The binder covered a mixed surface on ferrous iron transport protein A: a charged N-terminal loop, an exposed hydrophobic patch flanked by glutamates, and a helix presenting an arginine. All structures and binding effects described here were predicted by computation, and none was measured.

Target sequence: MKEKLIPLNLLPIGGFARVKELVSEGSARRRMLDLGLITDTKVESLRKSPSGDPIAYEIRGTVIALRSEEASKILVEAIEK

Starting antibody Fv: VH: QVQLQESGPGLVKPSETLSLTCTVSGFSISDLALHWVRQAPGKGLEWLGVIYPENITKYNTPFTSRLTISVDTSKNQFSLKLSSVTAADTAVYYCARGSTKALDHWGQGTLVTVSS VL: EIVLTQSPDFQSVTPKEKVTITCRASQSVYNNLHWYQQKPDQSPKLLIKHASTLESGIPSRFSGSGSGTDFTLTINSLEAEDAATYYCQQSFTGQRTFGQGTKLEIK

The predicted pose of the binder on its target:
Amino acid sequence: MKEKLIPLNLLPIGGFARVKELVSEGSARRRMLDLGLITDTKVESLRKSPSGDPIAYEIRGTVIALRSEEASKILVEAIEK
Amino acid sequence: QVQLQESGPGLVKPSETLSLTCTVSGFSISDLALHWVRQAPGKGLEWLGVIYPENITKYNTPFTSRLTISVDTSKNQFSLKLSSVTAADTAVYYCARGSTKALDHWGQGTLVTVSS
Amino acid sequence: EIVLTQSPDFQSVTPKEKVTITCRASQSVYNNLHWYQQKPDQSPKLLIKHASTLESGIPSRFSGSGSGTDFTLTINSLEAEDAATYYCQQSFTGQRTFGQGTKLEIK
């Protein structure tokens, strides 16, 4: 119904989303693109590390840990499985 | 229903700051990307910049030193300030909403003329 | 910066004919390419998003195709009301860009 963009680090654990925007620039942007974080890529928030940061995400079948600073620059739209 | 409407002075003197407000309804400005686009008379569309949730901004490269886009969440408004204007900044200014990266809703546009 | 080059700049067309407008990107934008229609003295209107997805409320005579660097907007059986300027726009990079526009006139 109503669209909403959220930073990836605010996606609840166990939640699914699709990538909508990368707001990082330069080498950080290139790194995110190399990880497969292109438009409409499905991601799942898997678990927090014991310290609460970073969080593990599944991206294109690969598990990648991203710190809040990094994940906050990836804007997503939450979806159902 | 989604609506956007630009408002502000239609005439600005050279070297001063162009200031426009976009008032939106039908959605919250904190939920989506919000854009400014302009069109000089008889010319094509020129993207100026975007503001995302959490006040993250990106500006078109030629404008990075002169452009500020900001939000006022309490009024459901976002704004454009373009400093040090010249006649080259005369254009119709549009605000637009980003949805899945496409600009799906546009304001009516407001003409701003830069003249002495 | 990603440059979008549209072809043709201008076209005079007959009603009920098929019209094709192209947009070429200077580097791949994947499917992050959108098409807008702008009639004289009006705001642009979104027609096609993500290369090929028709926006709600847009007549089915409009369609889009392509990916990567080469994109096409097609109008099947042109109507008189389709006289307008058409723009492509890429959203792959943070710095959005528009094509230079293609003006269609009805003859």
């Amino acid at each position: 119904m109503k669209e909403k963009l959220i930073p990836l680090n605010l996606l609840p654990i166990g939640g699914f989303a699709r990538v909508k925007e990368l707001v990082s620039e330069g080498s950080a942007r290139r790194r995110m693109l190399d990880l497969g974080l292109i438009t409409d890529t499905k991601v799942e928030s898997l678990r927090k590390s014991p310290s609460g940061d970073p969080i593990a995400y599944e991206i294109r079948g690969t598990v990648i840990a991203l710190r809040s600073e990094e994940a906050s620059k990836i804007l997503v739209e939450a979806i159902e499985k | 229903q989604v609506q956007l409407q630009e408002s502000g002075p239609g005439l600005v003197k050279p070297s001063e700051t162009l200031s426009l407000t976009c008032t939106v309804s039908g959605f919250s400005i904190s939920d989506l990307a919000l854009h400014w686009v302009r069109q000089a008379p008889g010319k094509g569309l020129e993207w100026l910049g975007v503001i995302y949730p959490e006040n993250i901004t990106k500006y078109n490269t030629p404008f990075t030193s002169r452009l500020t886009i900001s939000v006022d969440t309490s009024k459901n408004q976002f704004s454009l300030k373009l400093s040090s204007v010249t006649a080259a900044d005369t254009a119709v200014y549009y605000c637009a909403r980003g949805s899945t990266k496409a600009l799906d809703h546009w304001g009516q546009g407001t003409l701003v003329t830069v003249s002495s | 910066e990603i440059v979008l080059t549209q072809s043709p700049d201008f076209q005079s067309v007959t009603p009920k004919e098929k019209v094709t407008i192209t947009c070429r990107a200077s580097q791949s934008v994947y499917n992050n390419l959108h098409w807008y229609q702008q009639k004289p003295d009006q705001s642009p209107k979104l027609l096609i998003k993500h290369a090929s997805t028709l926006e709600s409320g847009i007549p089915s005579r409009f369609s889009g195709s392509g990916s990567g660097t080469d994109f096409t907007l097609t109008i099947n059986s042109l109507e008189a009301e389709d006289a307008a300027t058409y723009y492509c726009q890429q959203s792959f990079t943070g710095q959005r860009t528009f094509g230079q526009g293609t003006k269609l006139e009805i003859k």

Numbering is sequential along each chain, not by an antibody scheme. Binder residues are marked heavy or light, and each variant was built on the best design so far and compared with it.

## Variant 1: heavy 27

Swapped into the starting design, heavy p.Phe27Ile impaired predicted binding and was dropped. This CDR-H1 phenylalanine had no steady contact with the target, and the variant could not be placed reliably, so contacts do not explain the loss. The ring may have supported the loop's shape.

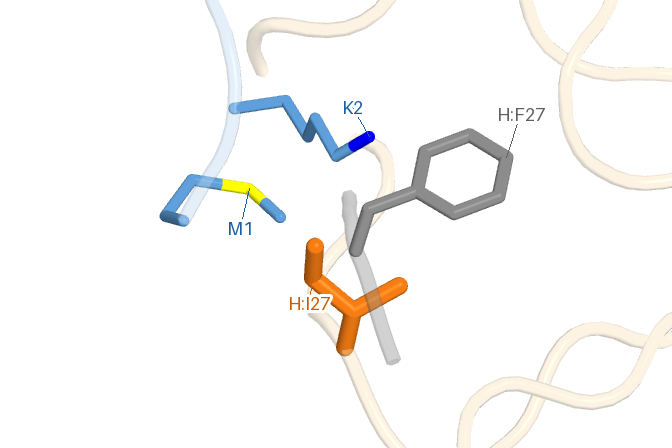
Heavy p.Phe27Ile, with the old side chain in gray, the new one in orange, and target Met1 and Lys2 in blue. Dashes in these pictures mark polar contacts in a single prediction; only those that persist from model to model count as bonds in the text.

## Variant 2: heavy 56

With heavy p.Ile56Leu introduced, predicted affinity rose, and the substitution was kept. In CDR-H2, isoleucine had packed against target Val23, whereas leucine only grazed target Val23, Ser72 and Leu75. Heavy Thr100 also gained a backbone hydrogen bond to target Glu3, so the differently branched side chain may have let the whole interface settle better.

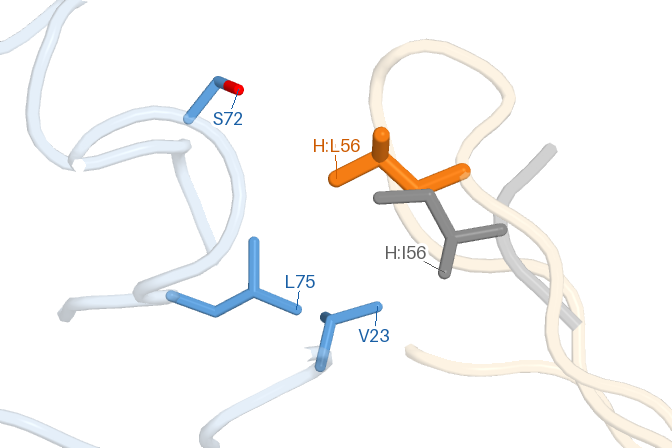
Heavy p.Ile56Leu with target Val23, Ser72 and Leu75.

## Variant 3: heavy 54, 56 and 58

Once heavy p.Glu54Ile, p.Leu56Ile and p.Lys58Ala were made in CDR-H2, the modelled interaction was undermined, and all were discarded. Heavy Ile54 kept target Pro7 but lost Leu10, and heavy Ile56 returned to target Val23. Heavy Ala58 gave up lysine's salt bridge to target Glu25 and its hydrogen bond to the target Val23 backbone. New contacts elsewhere, including a salt bridge from heavy Arg97 to target Glu3, evidently did not compensate.

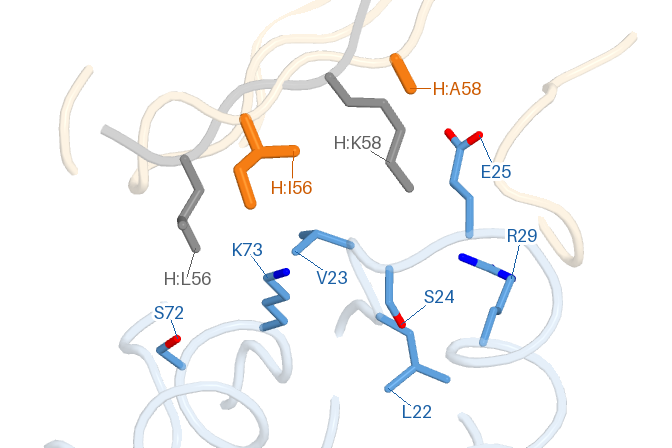
Heavy p.Lys58Ala and p.Leu56Ile with target residues including Val23, Glu25 and Arg29.

## Variant 4: heavy 58 and light 95

Swapped into the best design so far, heavy p.Lys58Leu and light p.Gln95Arg greatly boosted predicted binding, and both were carried forward. Heavy Lys58 had paired with target Glu25 but sat near the like charge of target Arg29; leucine merely brushed target Val23 and Glu25. In CDR-L3, where glutamine had made no lasting contact, light Arg95 took over the salt bridge. The pair plausibly preserved the attraction while relieving the repulsion, though neither substitution was tested alone.

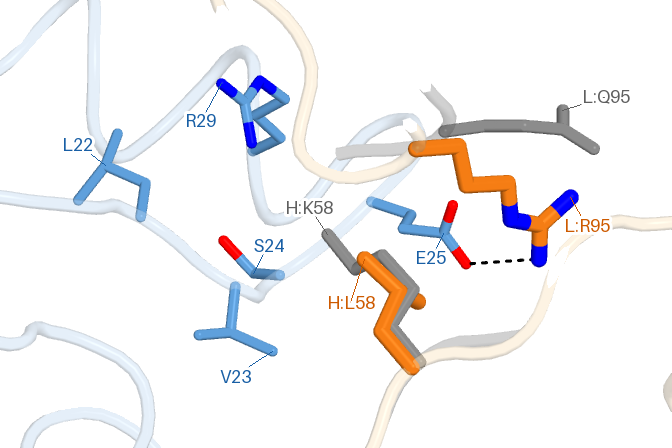
Heavy p.Lys58Leu and light p.Gln95Arg with target residues including Val23, Glu25 and Arg29.

## Variant 5: heavy 32 and 54, light 32

With heavy p.Leu32Ser, heavy p.Glu54His and light p.Asn32Asp introduced, computed affinity fell sharply, and none was kept. Heavy position 32, in CDR-H1, stopped packing against target Glu3, which also lost its hydrogen bonds from heavy Ser99 and Thr100. Heavy His54 still lay against target Pro7 and Leu10, and light Asp32 in CDR-L1 gained only a faint contact with target Thr39. The losses thus clustered around target Glu3.

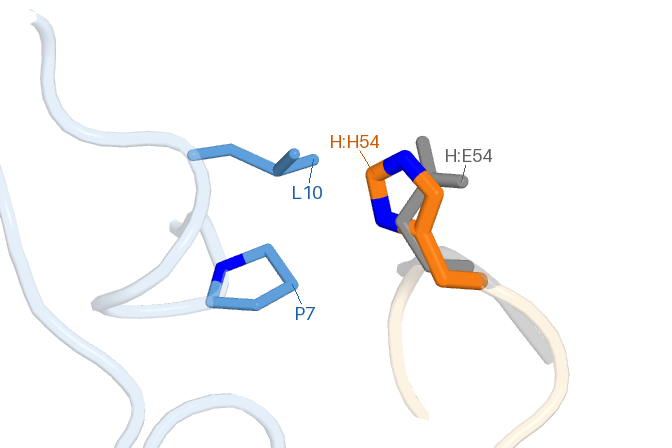
Heavy p.Glu54His with target Pro7 and Leu10.

## Variant 6: heavy 32

Once heavy p.Leu32Ser was made alone, the predicted interaction was severely undermined, so leucine stayed. Serine traded packing against target Glu3 for a glancing contact with target Leu5, and the backbone hydrogen bond from heavy Thr100 to target Glu3 disappeared. In this background, the smaller side chain apparently loosened the hold on the N-terminal loop with little in return.

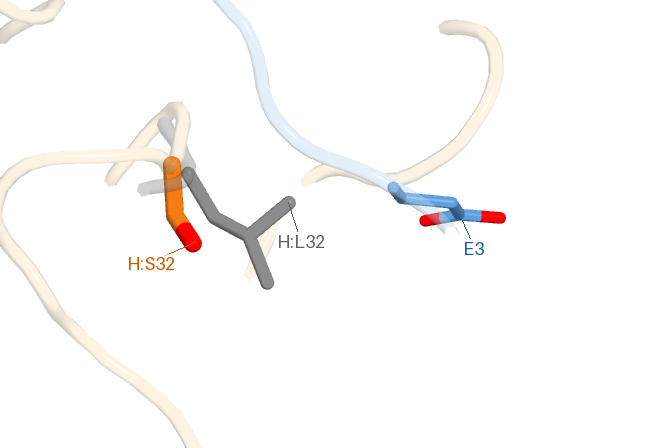
Heavy p.Leu32Ser with target Glu3.

## Variant 7: heavy 32 and 58

Swapped in together, heavy p.Leu32Asp and p.Leu58Trp badly impaired predicted binding and were dropped. No dependable complex emerged, so any explanation is tentative. Aspartate would put a negative charge near target Glu3, and tryptophan might crowd target Val23 and Glu25.

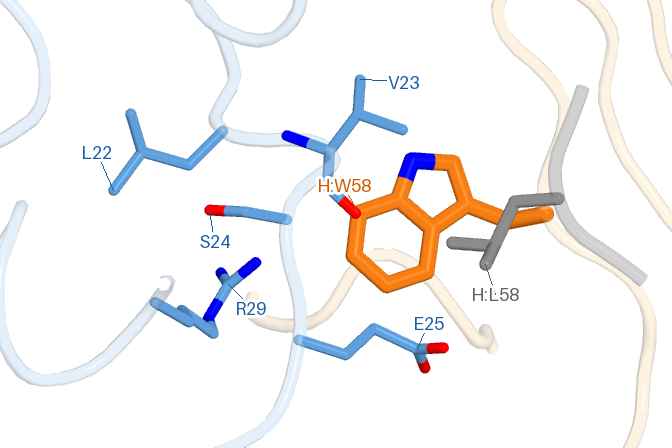
Heavy p.Leu58Trp laid onto the earlier design's pose, with target residues including Val23, Glu25 and Arg29.

## Variant 8: heavy 99

With heavy p.Ser99Val introduced in CDR-H3, expected affinity fell, and serine was retained. Its hydrogen bond to target Glu3 gave way to simple packing, and heavy Thr100 lost its backbone bond to the same residue. Valine has no hydroxyl to offer, which probably made it a poorer partner for this charged loop.

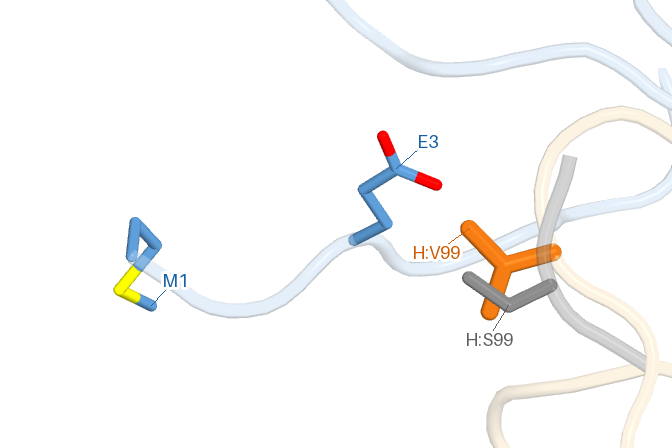
Heavy p.Ser99Val with target Met1 and Glu3.

## Variant 9: light 96

Once light p.Arg96Lys was made in CDR-L3, the modelled interaction was weakened, and arginine stayed. Both residues formed a salt bridge with target Glu21, so the contacts alone do not explain the difference. Arginine's broad guanidinium group may have met the carboxylate with better geometry.

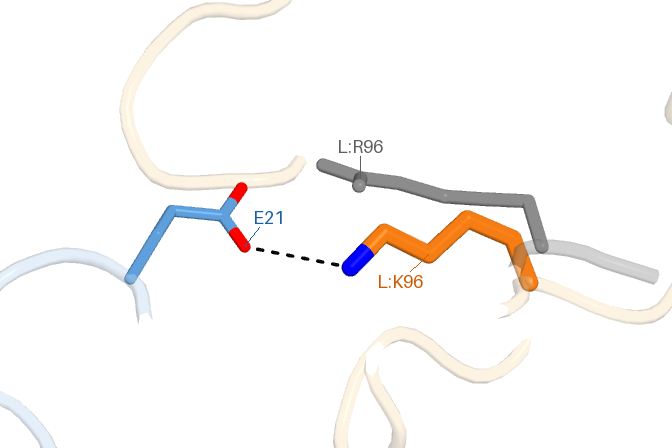
Light p.Arg96Lys with target Glu21.

## Variant 10: heavy 32 and 58

Placed in the best design so far, heavy p.Leu32Phe and p.Leu58Tyr strongly impaired computed binding and were discarded. Heavy Leu32 had rested against target Glu3, and heavy Leu58 had skimmed target Val23 and Glu25. The variant's binding mode was too uncertain to read; either aromatic ring, or both, may have been too bulky.

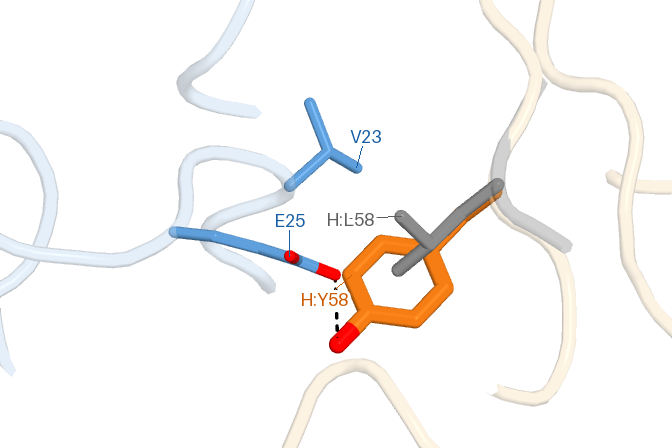
Heavy p.Leu58Tyr with target Val23 and Glu25.

## Variant 11: light 93

With light p.Thr93Tyr introduced in CDR-L3, predicted affinity fell steeply, and the variant was set aside. Threonine and tyrosine each made only marginal contact with target Arg29, leaving the loss unexplained. One possibility is that the large ring disturbed the loop carrying light Arg95 and Arg96.

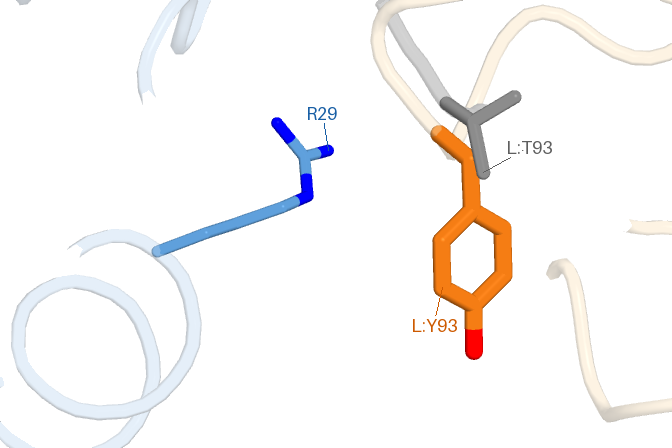
Light p.Thr93Tyr with target Arg29.

## Variant 12: light 94

Once light p.Gly94Ala was made, the predicted interaction was strengthened, giving a new best design so far. In CDR-L3, glycine had lightly touched target Leu22 and Arg29, whereas alanine packed against target Val23. The added methyl probably covered more of that hydrophobic side chain, and may also have stiffened the loop.

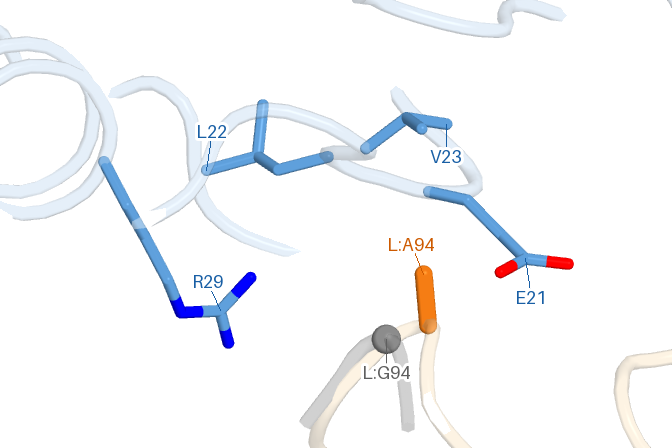
Light p.Gly94Ala with target Glu21, Leu22, Val23 and Arg29.

## Variant 13: heavy 32 and 100, light 93

Swapped in as a set, heavy p.Leu32Ser, heavy p.Thr100Ser and light p.Thr93Glu boosted predicted binding, and all were kept. Where leucine had leaned on target Glu3, heavy Ser32 packed against and hydrogen-bonded to target Lys2. That lysine also gained a backbone hydrogen bond from heavy Asp31 and packing from heavy Arg97 and Ser99. Heavy Ser99 lost its hydrogen bond to target Glu3, but heavy Ser100 in CDR-H3 preserved the backbone bond there.

Light Glu93, like threonine, only grazed target Arg29, though its charge may have suited that neighbor. Since heavy Ser32 alone had been very costly, its effect apparently depended on the surrounding sequence. No single substitution can take the credit.

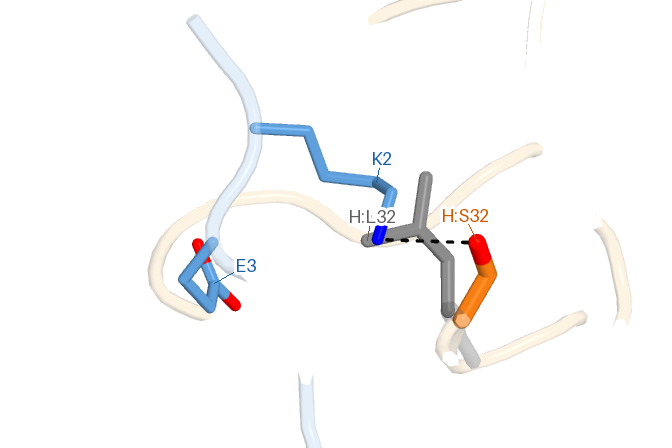
Heavy p.Leu32Ser with target Lys2 and Glu3.

## Variant 14: heavy 53 and 101

With heavy p.Pro53Arg and p.Lys101Gly introduced, modelled affinity dropped sharply, and neither was retained. Heavy Pro53 in CDR-H2 had packed against target Leu5, while heavy Lys101 in CDR-H3 had lain against target Glu21 and hydrogen-bonded to target Thr39. The variant had no trustworthy placement, but it presumably sacrificed those contacts and may have made both loops more flexible.

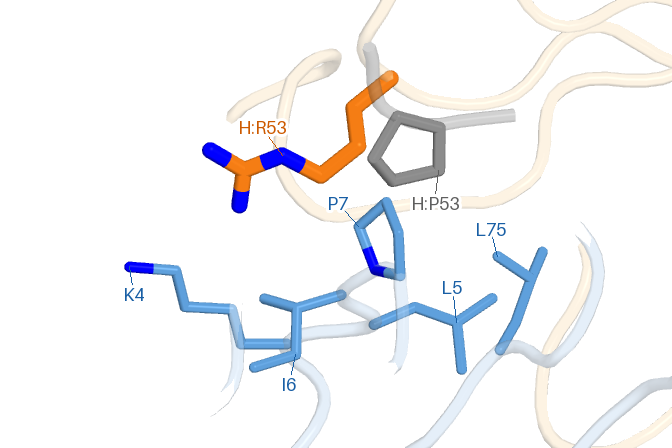
Heavy p.Pro53Arg with target residues including Leu5, Pro7 and Leu75.

## Variant 15: heavy 56 and 99, light 95

Once heavy p.Leu56Tyr, heavy p.Ser99Gln and light p.Arg95Asn were made, the computed interaction was greatly undermined, and the set was dropped. Beforehand, heavy Leu56 had packed against target Val23 and Lys73, heavy Ser99 had contacted target Lys2, and light Arg95 had paired with target Glu25. The new complex could not be modelled with confidence. Loss of the charge pair and crowding by larger side chains were both plausible causes.

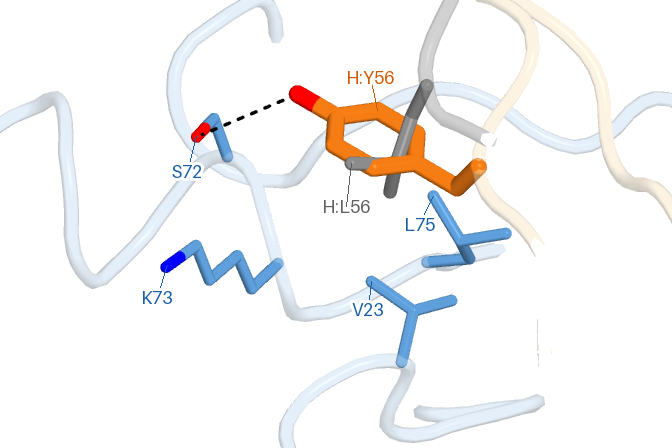
Heavy p.Leu56Tyr with target Val23, Ser72, Lys73 and Leu75.

## The final design and what the target wants

Variant 13 was the best overall, with a confidently modelled interface and far better predicted binding than the start. It carried heavy p.Leu32Ser, p.Ile56Leu, p.Lys58Leu and p.Thr100Ser, plus light p.Thr93Glu, p.Gly94Ala and p.Gln95Arg.

Final sequence: VH: QVQLQESGPGLVKPSETLSLTCTVSGFSISDSALHWVRQAPGKGLEWLGVIYPENLTLYNTPFTSRLTISVDTSKNQFSLKLSSVTAADTAVYYCARGSSKALDHWGQGTLVTVSS VL: EIVLTQSPDFQSVTPKEKVTITCRASQSVYNNLHWYQQKPDQSPKLLIKHASTLESGIPSRFSGSGSGTDFTLTINSLEAEDAATYYCQQSFEARRTFGQGTKLEIK

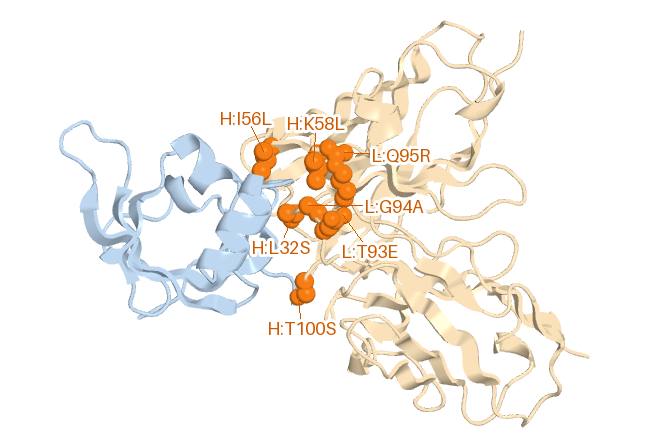
The final complex, with the target in pale blue, the binder in pale orange, and side chains that differ from the start as orange spheres.

The predictions favored arginines at light 95 and 96, paired with target Glu25 and Glu21. Around target Val23, they favored modest aliphatic side chains: leucines at heavy 56 and 58 and alanine at light 94. Heavy Tyr52, Pro53 and Lys101 supplied further contacts with target Glu21, Leu5 and Thr39, respectively, although none was varied alone.

At target Lys2 and Glu3, the preferred arrangement was polar, with heavy Asp31 beside serines at heavy 32, 99 and 100. Serine at heavy 32 was favored only in the design that also had heavy Ser100, light Glu93 and light Ala94; in the earlier background, leucine did far better.

The predictions argued against isoleucine at heavy 27, valine at heavy 99, lysine at light 96 and tyrosine at light 93. Less certainly, because the substitutions came in groups, they also disfavored a positive charge at heavy 58 near target Arg29, aromatic bulk at heavy 32, 56 or 58, and replacing heavy Pro53 and Lys101.